# Mutating a nanobody against the toxin RelE

The target was RelE, the toxin of a bacterial toxin–antitoxin addiction module. The binding site lay mostly on its helices, where a hydrophobic patch was bordered by polar and charged side chains, several of them basic.

Target sequence: MHIITRKRLEDFAQAHPDARVSLQHWFTIVRKSDYTSFVELRRTFPSADQVGQFTVFNIGGNKFRLIAAIHYNRKKLYIRHILTHTEYDRGTWRT

Starting nanobody (VHH): DVQLVESGGGLVQPGGSLRLSCAASGFTFSAYDMGWFRQAPGKEREFIGAIIWFDGDTFYAVSVKGRFTISRDNSKNTLYLQMNSLRPEDTAVYYCAAADDDRIDRPGEIDYWGQGTLVTVSS

All structures and outcomes were computed, with each effect judged from a structure predictor's interface score and nothing measured in the lab. Residues are numbered sequentially along each chain, not by an antibody scheme.

In the starting model, the nanobody's CDR2 loop made most of the contacts. Its F54 nestled among RelE L9, E10, L23, Q24 and F27, with a backbone hydrogen bond to Q24. Nanobody I52 rested against RelE F27, and nanobody W53 against RelE R6 and E10. The loop's D55 and D57 both formed salt bridges with RelE R31, and D57 also paired with RelE K32. From the other loops, CDR1 D33 and CDR3 D100 engaged RelE R6.

Each mutant was made from, and compared with, the parent sequence, meaning the best design up to that point. All mutations were in the nanobody.

## F54Y + D55K

The F54Y + D55K mutant was inferior to the parent sequence by the score. It could not be placed reliably on RelE, so any explanation is an inference from the old contacts. Tyrosine added a hydroxyl where F54 had met a largely hydrophobic patch, and lysine put a positive charge where D55 had paired with RelE R31. Either could have been responsible.

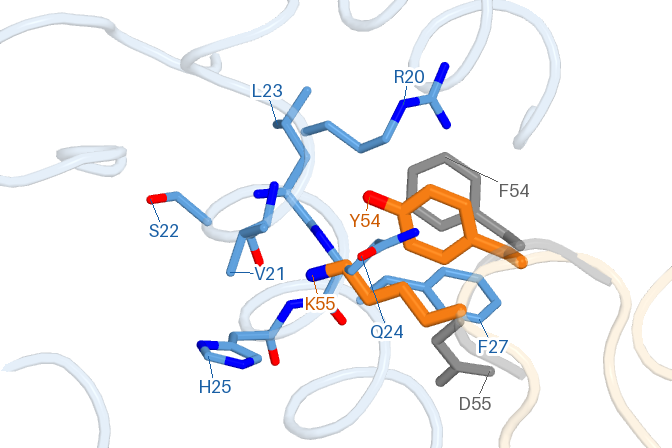
F54Y + D55K laid onto the parent's pose, with old side chains in gray, new ones in orange and RelE residues, including L23, Q24 and F27, in blue. Dashes in these pictures mark polar contacts in a single prediction; the discussion ignores those that don't recur across predictions.

## D102S + R103K

D102S + R103K left predicted binding about the same, and the parent sequence was kept. In CDR3, S102 grazed RelE R6 just as the aspartate had, while K103 gave up the arginine's faint contact with RelE H2. Neither original side chain appeared to contribute much.

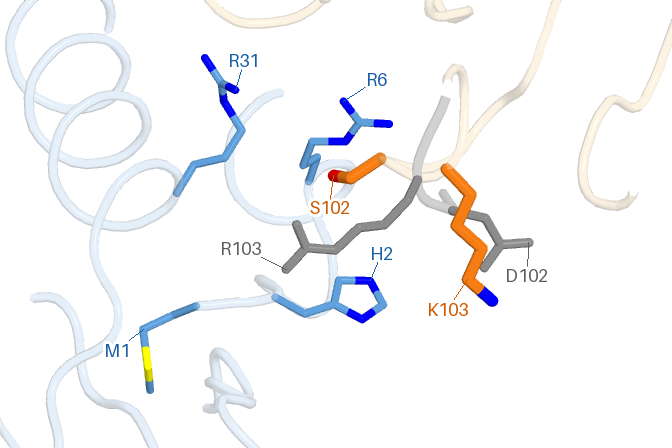
D102S + R103K with RelE M1, H2, R6 and R31.

## W53M + D55H + F59D

Together, W53M + D55H + F59D were predicted to diminish binding. Methionine removed the broad ring that had lain against RelE R6 and E10, and histidine removed an acid paired with RelE R31. F59 had only brushed that arginine. The two stronger contacts were the likelier losses, but no trustworthy complex emerged and the three effects could not be separated.

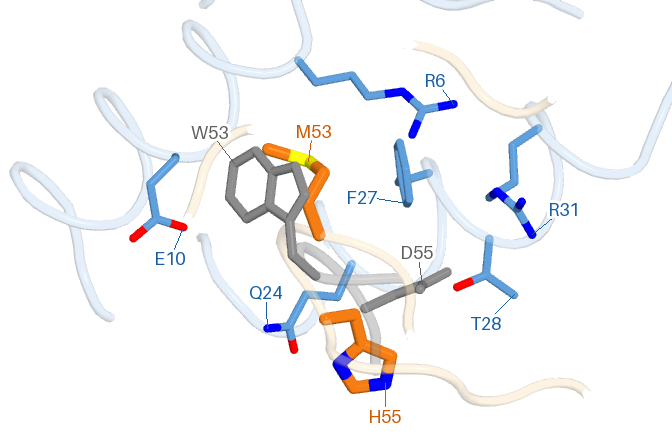
W53M + D55H near RelE R6, E10, F27 and R31.

## S30D + R103D + D105G

The score rated S30D + R103D + D105G inferior, and the mutant's position on RelE was uncertain. The old contacts did not explain this: S30 in CDR1 and D105 in CDR3 had no consistent partner, and R103 only skimmed RelE H2. A change in loop shape or flexibility was one possibility.

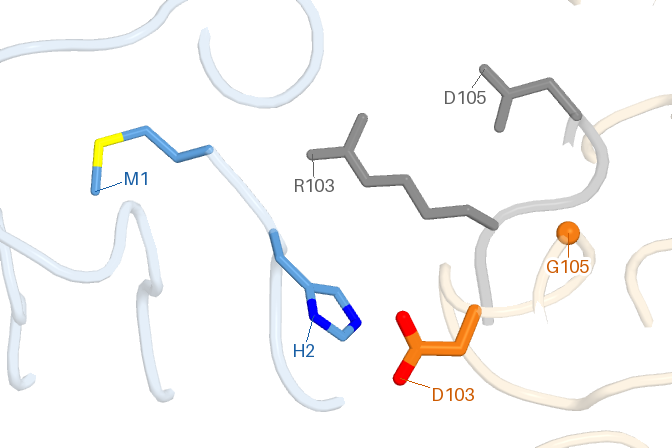
R103D + D105G with RelE M1 and H2.

## I52S + I104S

Predicted binding diminished with I52S + I104S, which gave no dependable binding mode. Both mutations exchanged a branched hydrophobic side chain for a small polar one. I52 had leaned on the ring of RelE F27, which serine would probably cover poorly. I104 had no regular contact with the target, though it might have supported CDR3.

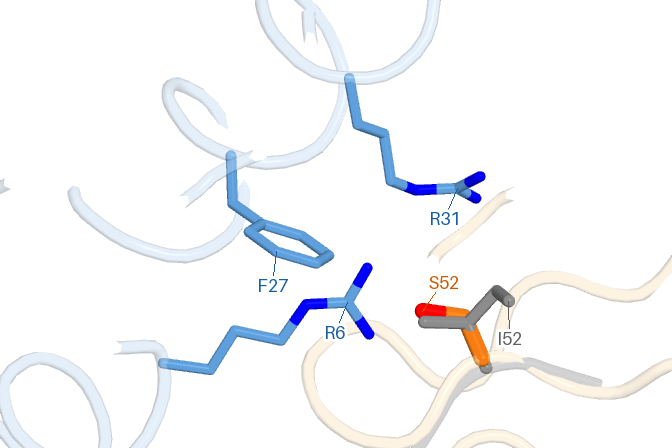
I52S beside RelE R6, F27 and R31.

## D57L + D101S + R103S

D57L + D101S + R103S came out inferior by the score. Leucine could not reproduce the salt bridges from D57 to RelE R31 and K32. D101 had lightly touched RelE H2, I3 and R6, and R103 had been at the fringe of the same histidine. With the new arrangement unresolved, the cost could have come from CDR2, CDR3 or both.

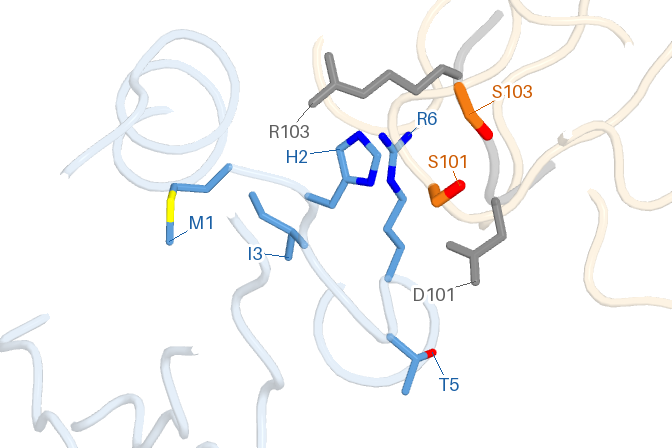
D101S + R103S near RelE H2, I3 and R6.

## I52S + D102E + R106K

The combination I52S + D102E + R106K was predicted to diminish binding, and it did not dock convincingly. D102 had made only marginal contact with RelE R6, and R106 had no lasting partner. Two inferior mutants now shared I52S, which suggested that hydrophobic contact with RelE F27 mattered, although neither tested that mutation alone.

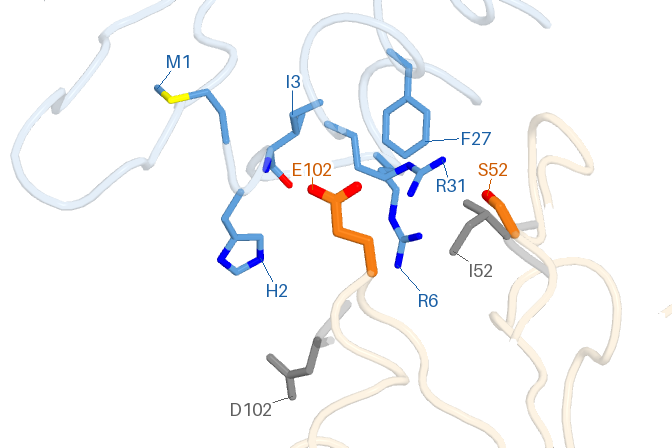
I52S + D102E laid onto the parent's pose, with RelE H2, R6, F27 and R31.

## F59E + D100E

The F59E + D100E mutant was superior by the score and became the parent sequence. Where F59 had merely brushed RelE R31, E59 formed a salt bridge with it. E100 kept only a light contact with RelE R6 in this model, without the backbone hydrogen bond made by D100. The added charge pair was the more plausible source of the gain, though the two mutations were not tried separately.

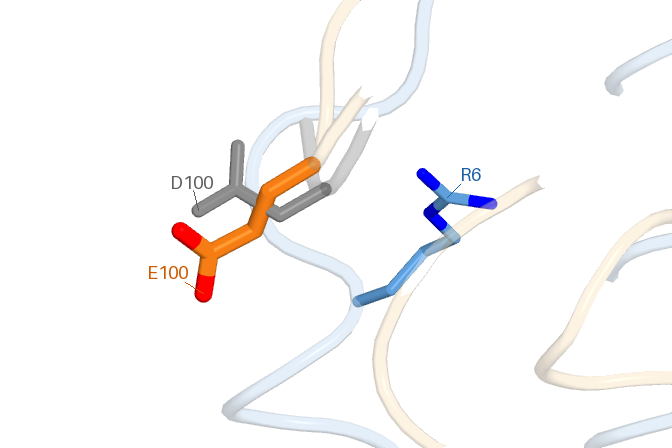
D100E next to RelE R6.

## I52Q + F54K

I52Q + F54K was predicted to diminish binding sharply. In the parent sequence, I52 lay against RelE F27 and R31, and F54 covered the patch around RelE L9, L23 and F27. The mutant yielded no credible complex, probably because burying an amide or a charged amine against nonpolar surface costs hydration with little in return.

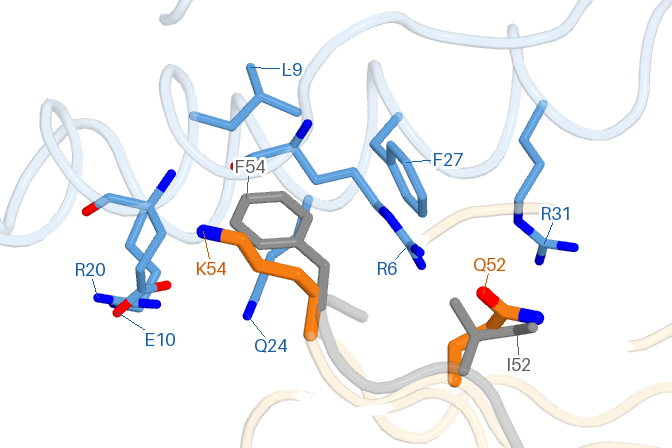
I52Q + F54K laid onto the parent's pose, with RelE L9, E10, Q24, F27 and R31.

## D33E + D55I

By the score, D33E + D55I was far inferior, and its placement was unreliable. Glutamate kept the charge of D33, but its extra length may have spoiled the salt bridge to RelE R6. Isoleucine could supply neither the hydrogen bond from D55 to RelE T28 nor its salt bridge to RelE R31. Polar contacts at both arginines were thus put at risk together.

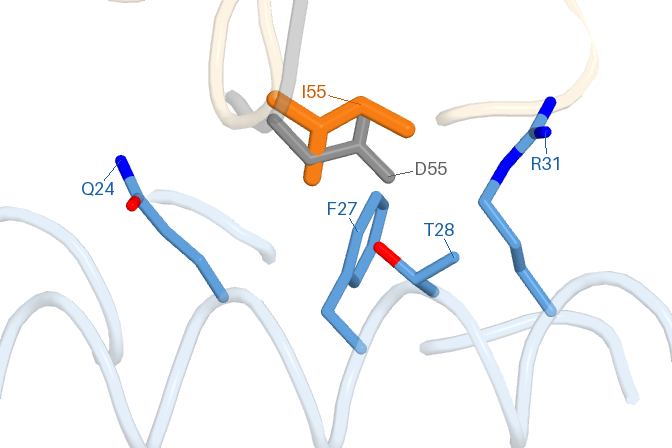
D55I among RelE Q24, F27, T28 and R31.

## W53R + D102W

W53R + D102W diminished predicted binding. W53 had rested against RelE R6 and E10, whereas R53 stayed against R6 alone and brought a like charge close to it. W102 grazed the same target arginine, much as the aspartate had. Repulsion at position 53 and the loss of its aromatic surface offered the simplest reading.

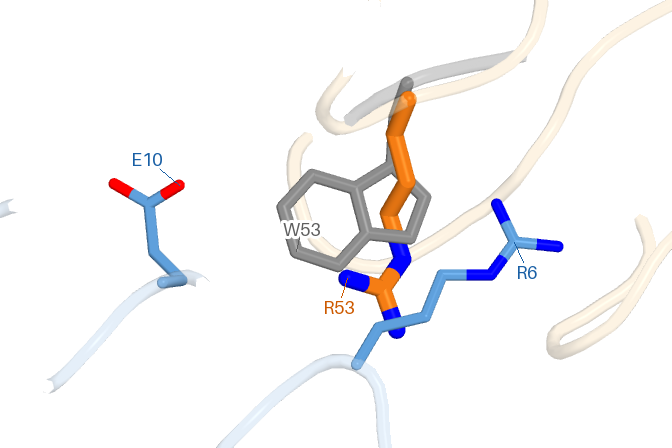
W53R with RelE R6 and E10.

## D57I + D102E

D57I + D102E was predicted to boost binding, and both mutations were carried forward. I57 gave up the salt bridges to RelE R31 and K32, making only glancing contact with them and with RelE T28. At position 102, a faint contact shifted from RelE R6 to RelE H2. These contacts did not explain the gain. With D55 and E59 already paired to RelE R31, the acid at 57 may have been dispensable.

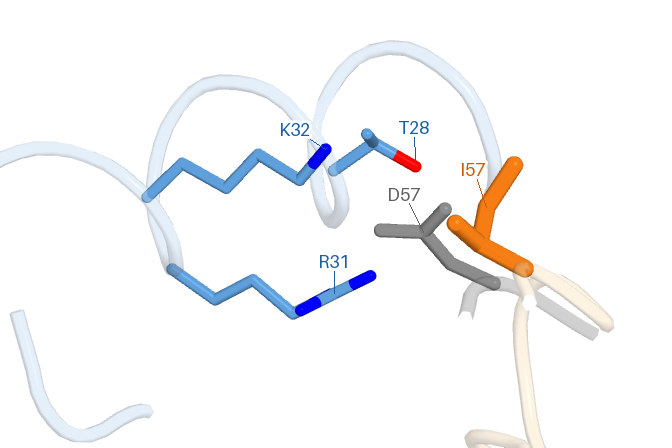
D57I beside RelE T28, R31 and K32.

## D33W + F54Y

The D33W + F54Y mutant was far inferior by the score, with no well-defined position on the target. Tryptophan replaced a small acidic partner of RelE R6 with a bulky neutral ring, while tyrosine again brought a hydroxyl to the hydrophobic patch. Both mutants containing F54Y had also lost a salt-bridging aspartate, so the tyrosine's own cost remained unknown.

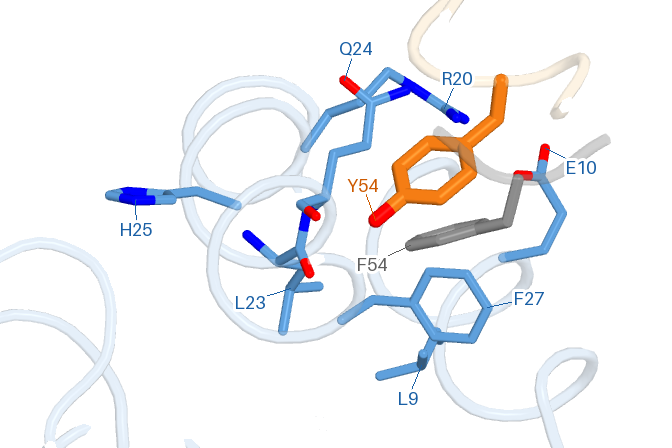
F54Y laid onto the parent's pose, with RelE L9, E10, L23, Q24 and F27.

## D55I + I57W

Predicted binding was greatly diminished by D55I + I57W. I55 sat against RelE Q24 and F27, without the aspartate's polar links to RelE T28 and R31. W57 pressed on RelE T28 more fully than isoleucine had, and nanobody I52 lost its contact with RelE F27. The new nonpolar contacts apparently did not make up for what was lost.

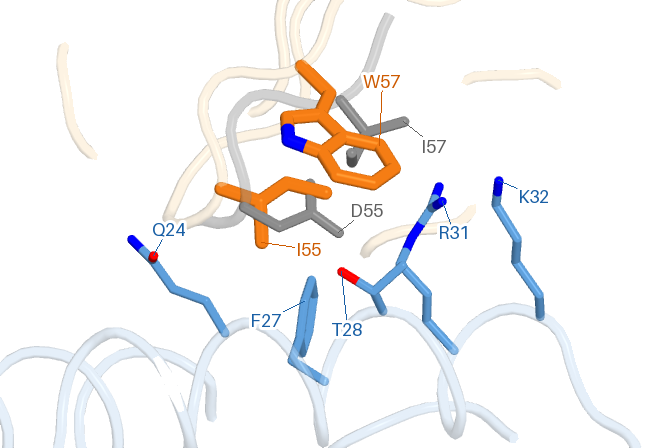
D55I + I57W with RelE Q24, F27, T28, R31 and K32.

## I52Y + F54T

The score placed I52Y + F54T far below the parent sequence. No reliable complex was obtained, but size offered a possible reason. Threonine was probably too small and polar to replace F54 across RelE L9, L23 and F27, and tyrosine may have crowded the space that I52 occupied against RelE F27 and R31.

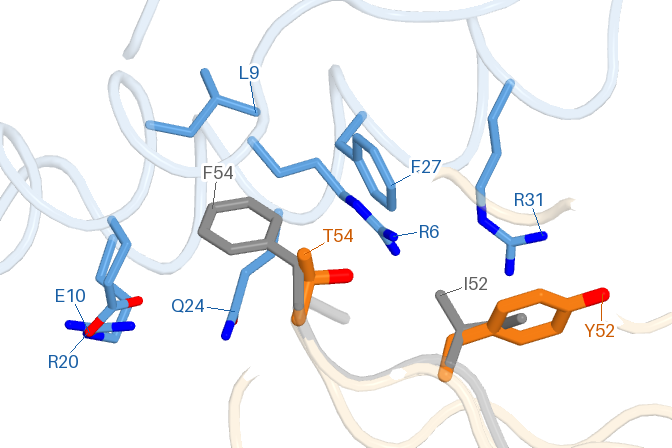
I52Y + F54T laid onto the parent's pose, with RelE L9, Q24, F27 and R31.

## D55I + I57E

D55I + I57E was about level by the score, so the parent sequence stayed. I55 again lay against RelE Q24 and F27, nanobody I52 again lost its hold on that ring, and E57 only skimmed RelE T28. Meanwhile, RelE R6 gained a backbone hydrogen bond with nanobody W53 and a contact with nanobody F54.

This mutant differed from D55I + I57W only at position 57, so glutamate was clearly preferred to tryptophan there when D55 was absent. It may have helped by restoring negative charge near RelE R31 and K32, although no salt bridge appeared, or by being less bulky.

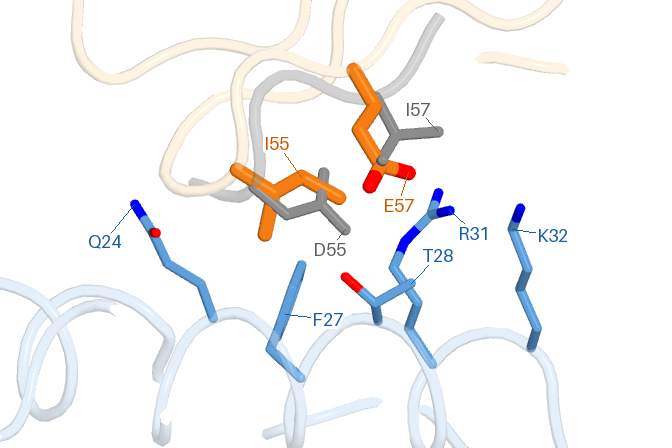
D55I + I57E with RelE Q24, F27, T28, R31 and K32.

## A31T + E102R + P107E

A31T + E102R + P107E boosted predicted binding and gave the next parent sequence. None of the new side chains, T31 in CDR1 or R102 and E107 in CDR3, consistently reached the target, and the slight contact between E102 and RelE H2 disappeared. The contacts therefore left the gain unexplained, though an indirect effect on loop conformation was possible.

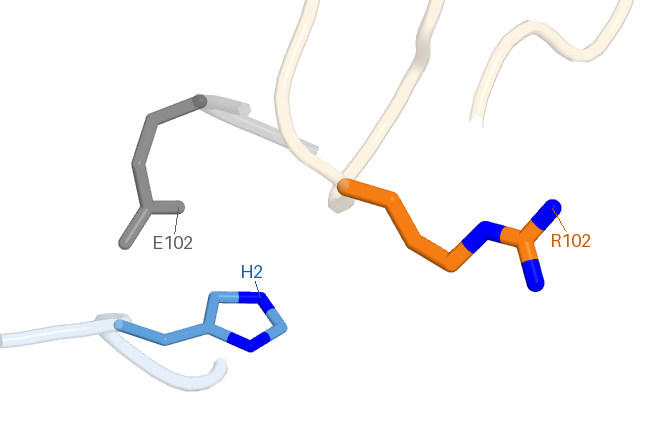
E102R near RelE H2, with the previous nanobody laid onto the new pose.

## D55S + D101Y

D55S + D101Y proved far inferior by the score, and its binding mode was unresolved. Serine removed the charge that paired D55 with RelE R31 and may have weakened its contacts with RelE F27 and T28. In the parent sequence, D101 made a backbone hydrogen bond to RelE H2, which a bulky tyrosine might have displaced. Either mutation could have contributed.

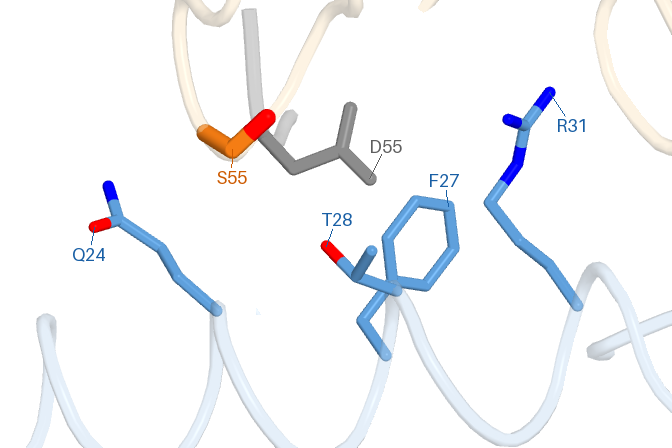
D55S among RelE Q24, F27, T28 and R31.

## The resulting design

The best design overall came from the A31T + E102R + P107E step. Relative to the start it carried A31T + D57I + F59E + D100E + D102R + P107E and was far superior by the score, with an interface predicted at moderate confidence.

Final nanobody: DVQLVESGGGLVQPGGSLRLSCAASGFTFSTYDMGWFRQAPGKEREFIGAIIWFDGITEYAVSVKGRFTISRDNSKNTLYLQMNSLRPEDTAVYYCAAAEDRRIDREGEIDYWGQGTLVTVSS

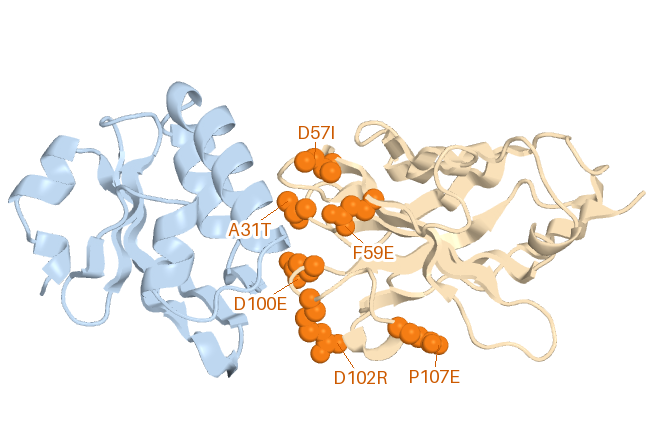
The whole final complex, with RelE in pale blue, the nanobody in pale orange and the side chains that differ from the start as orange spheres.

## What the predictions favored against RelE

The predictions favored a hydrophobic CDR2 center, with F54 on the patch around RelE L9, L23 and F27, I52 against RelE F27 and R31, and W53 across RelE R6 and E10. Every mutant that altered one of these three nanobody residues was inferior, although each carried more than one mutation.

Around that center, they favored acids facing the target's arginines: D33 for RelE R6, and D55 and E59 for RelE R31, with D55 also hydrogen bonding to RelE T28. Position 57 accepted isoleucine when D55 and E59 were present, and losing D55 was tolerated only alongside I57E. In the final model, CDR3 contributed backbone hydrogen bonds from E100 to RelE R6 and from D101 to RelE H2, while position 102 accepted varied side chains.

The changes to avoid, on these predictions, were polar, charged or poorly sized replacements at 52 and 54, a positive charge facing RelE R6 or R31, a larger side chain at 33, and removal of the acid at 55 without a new one nearby.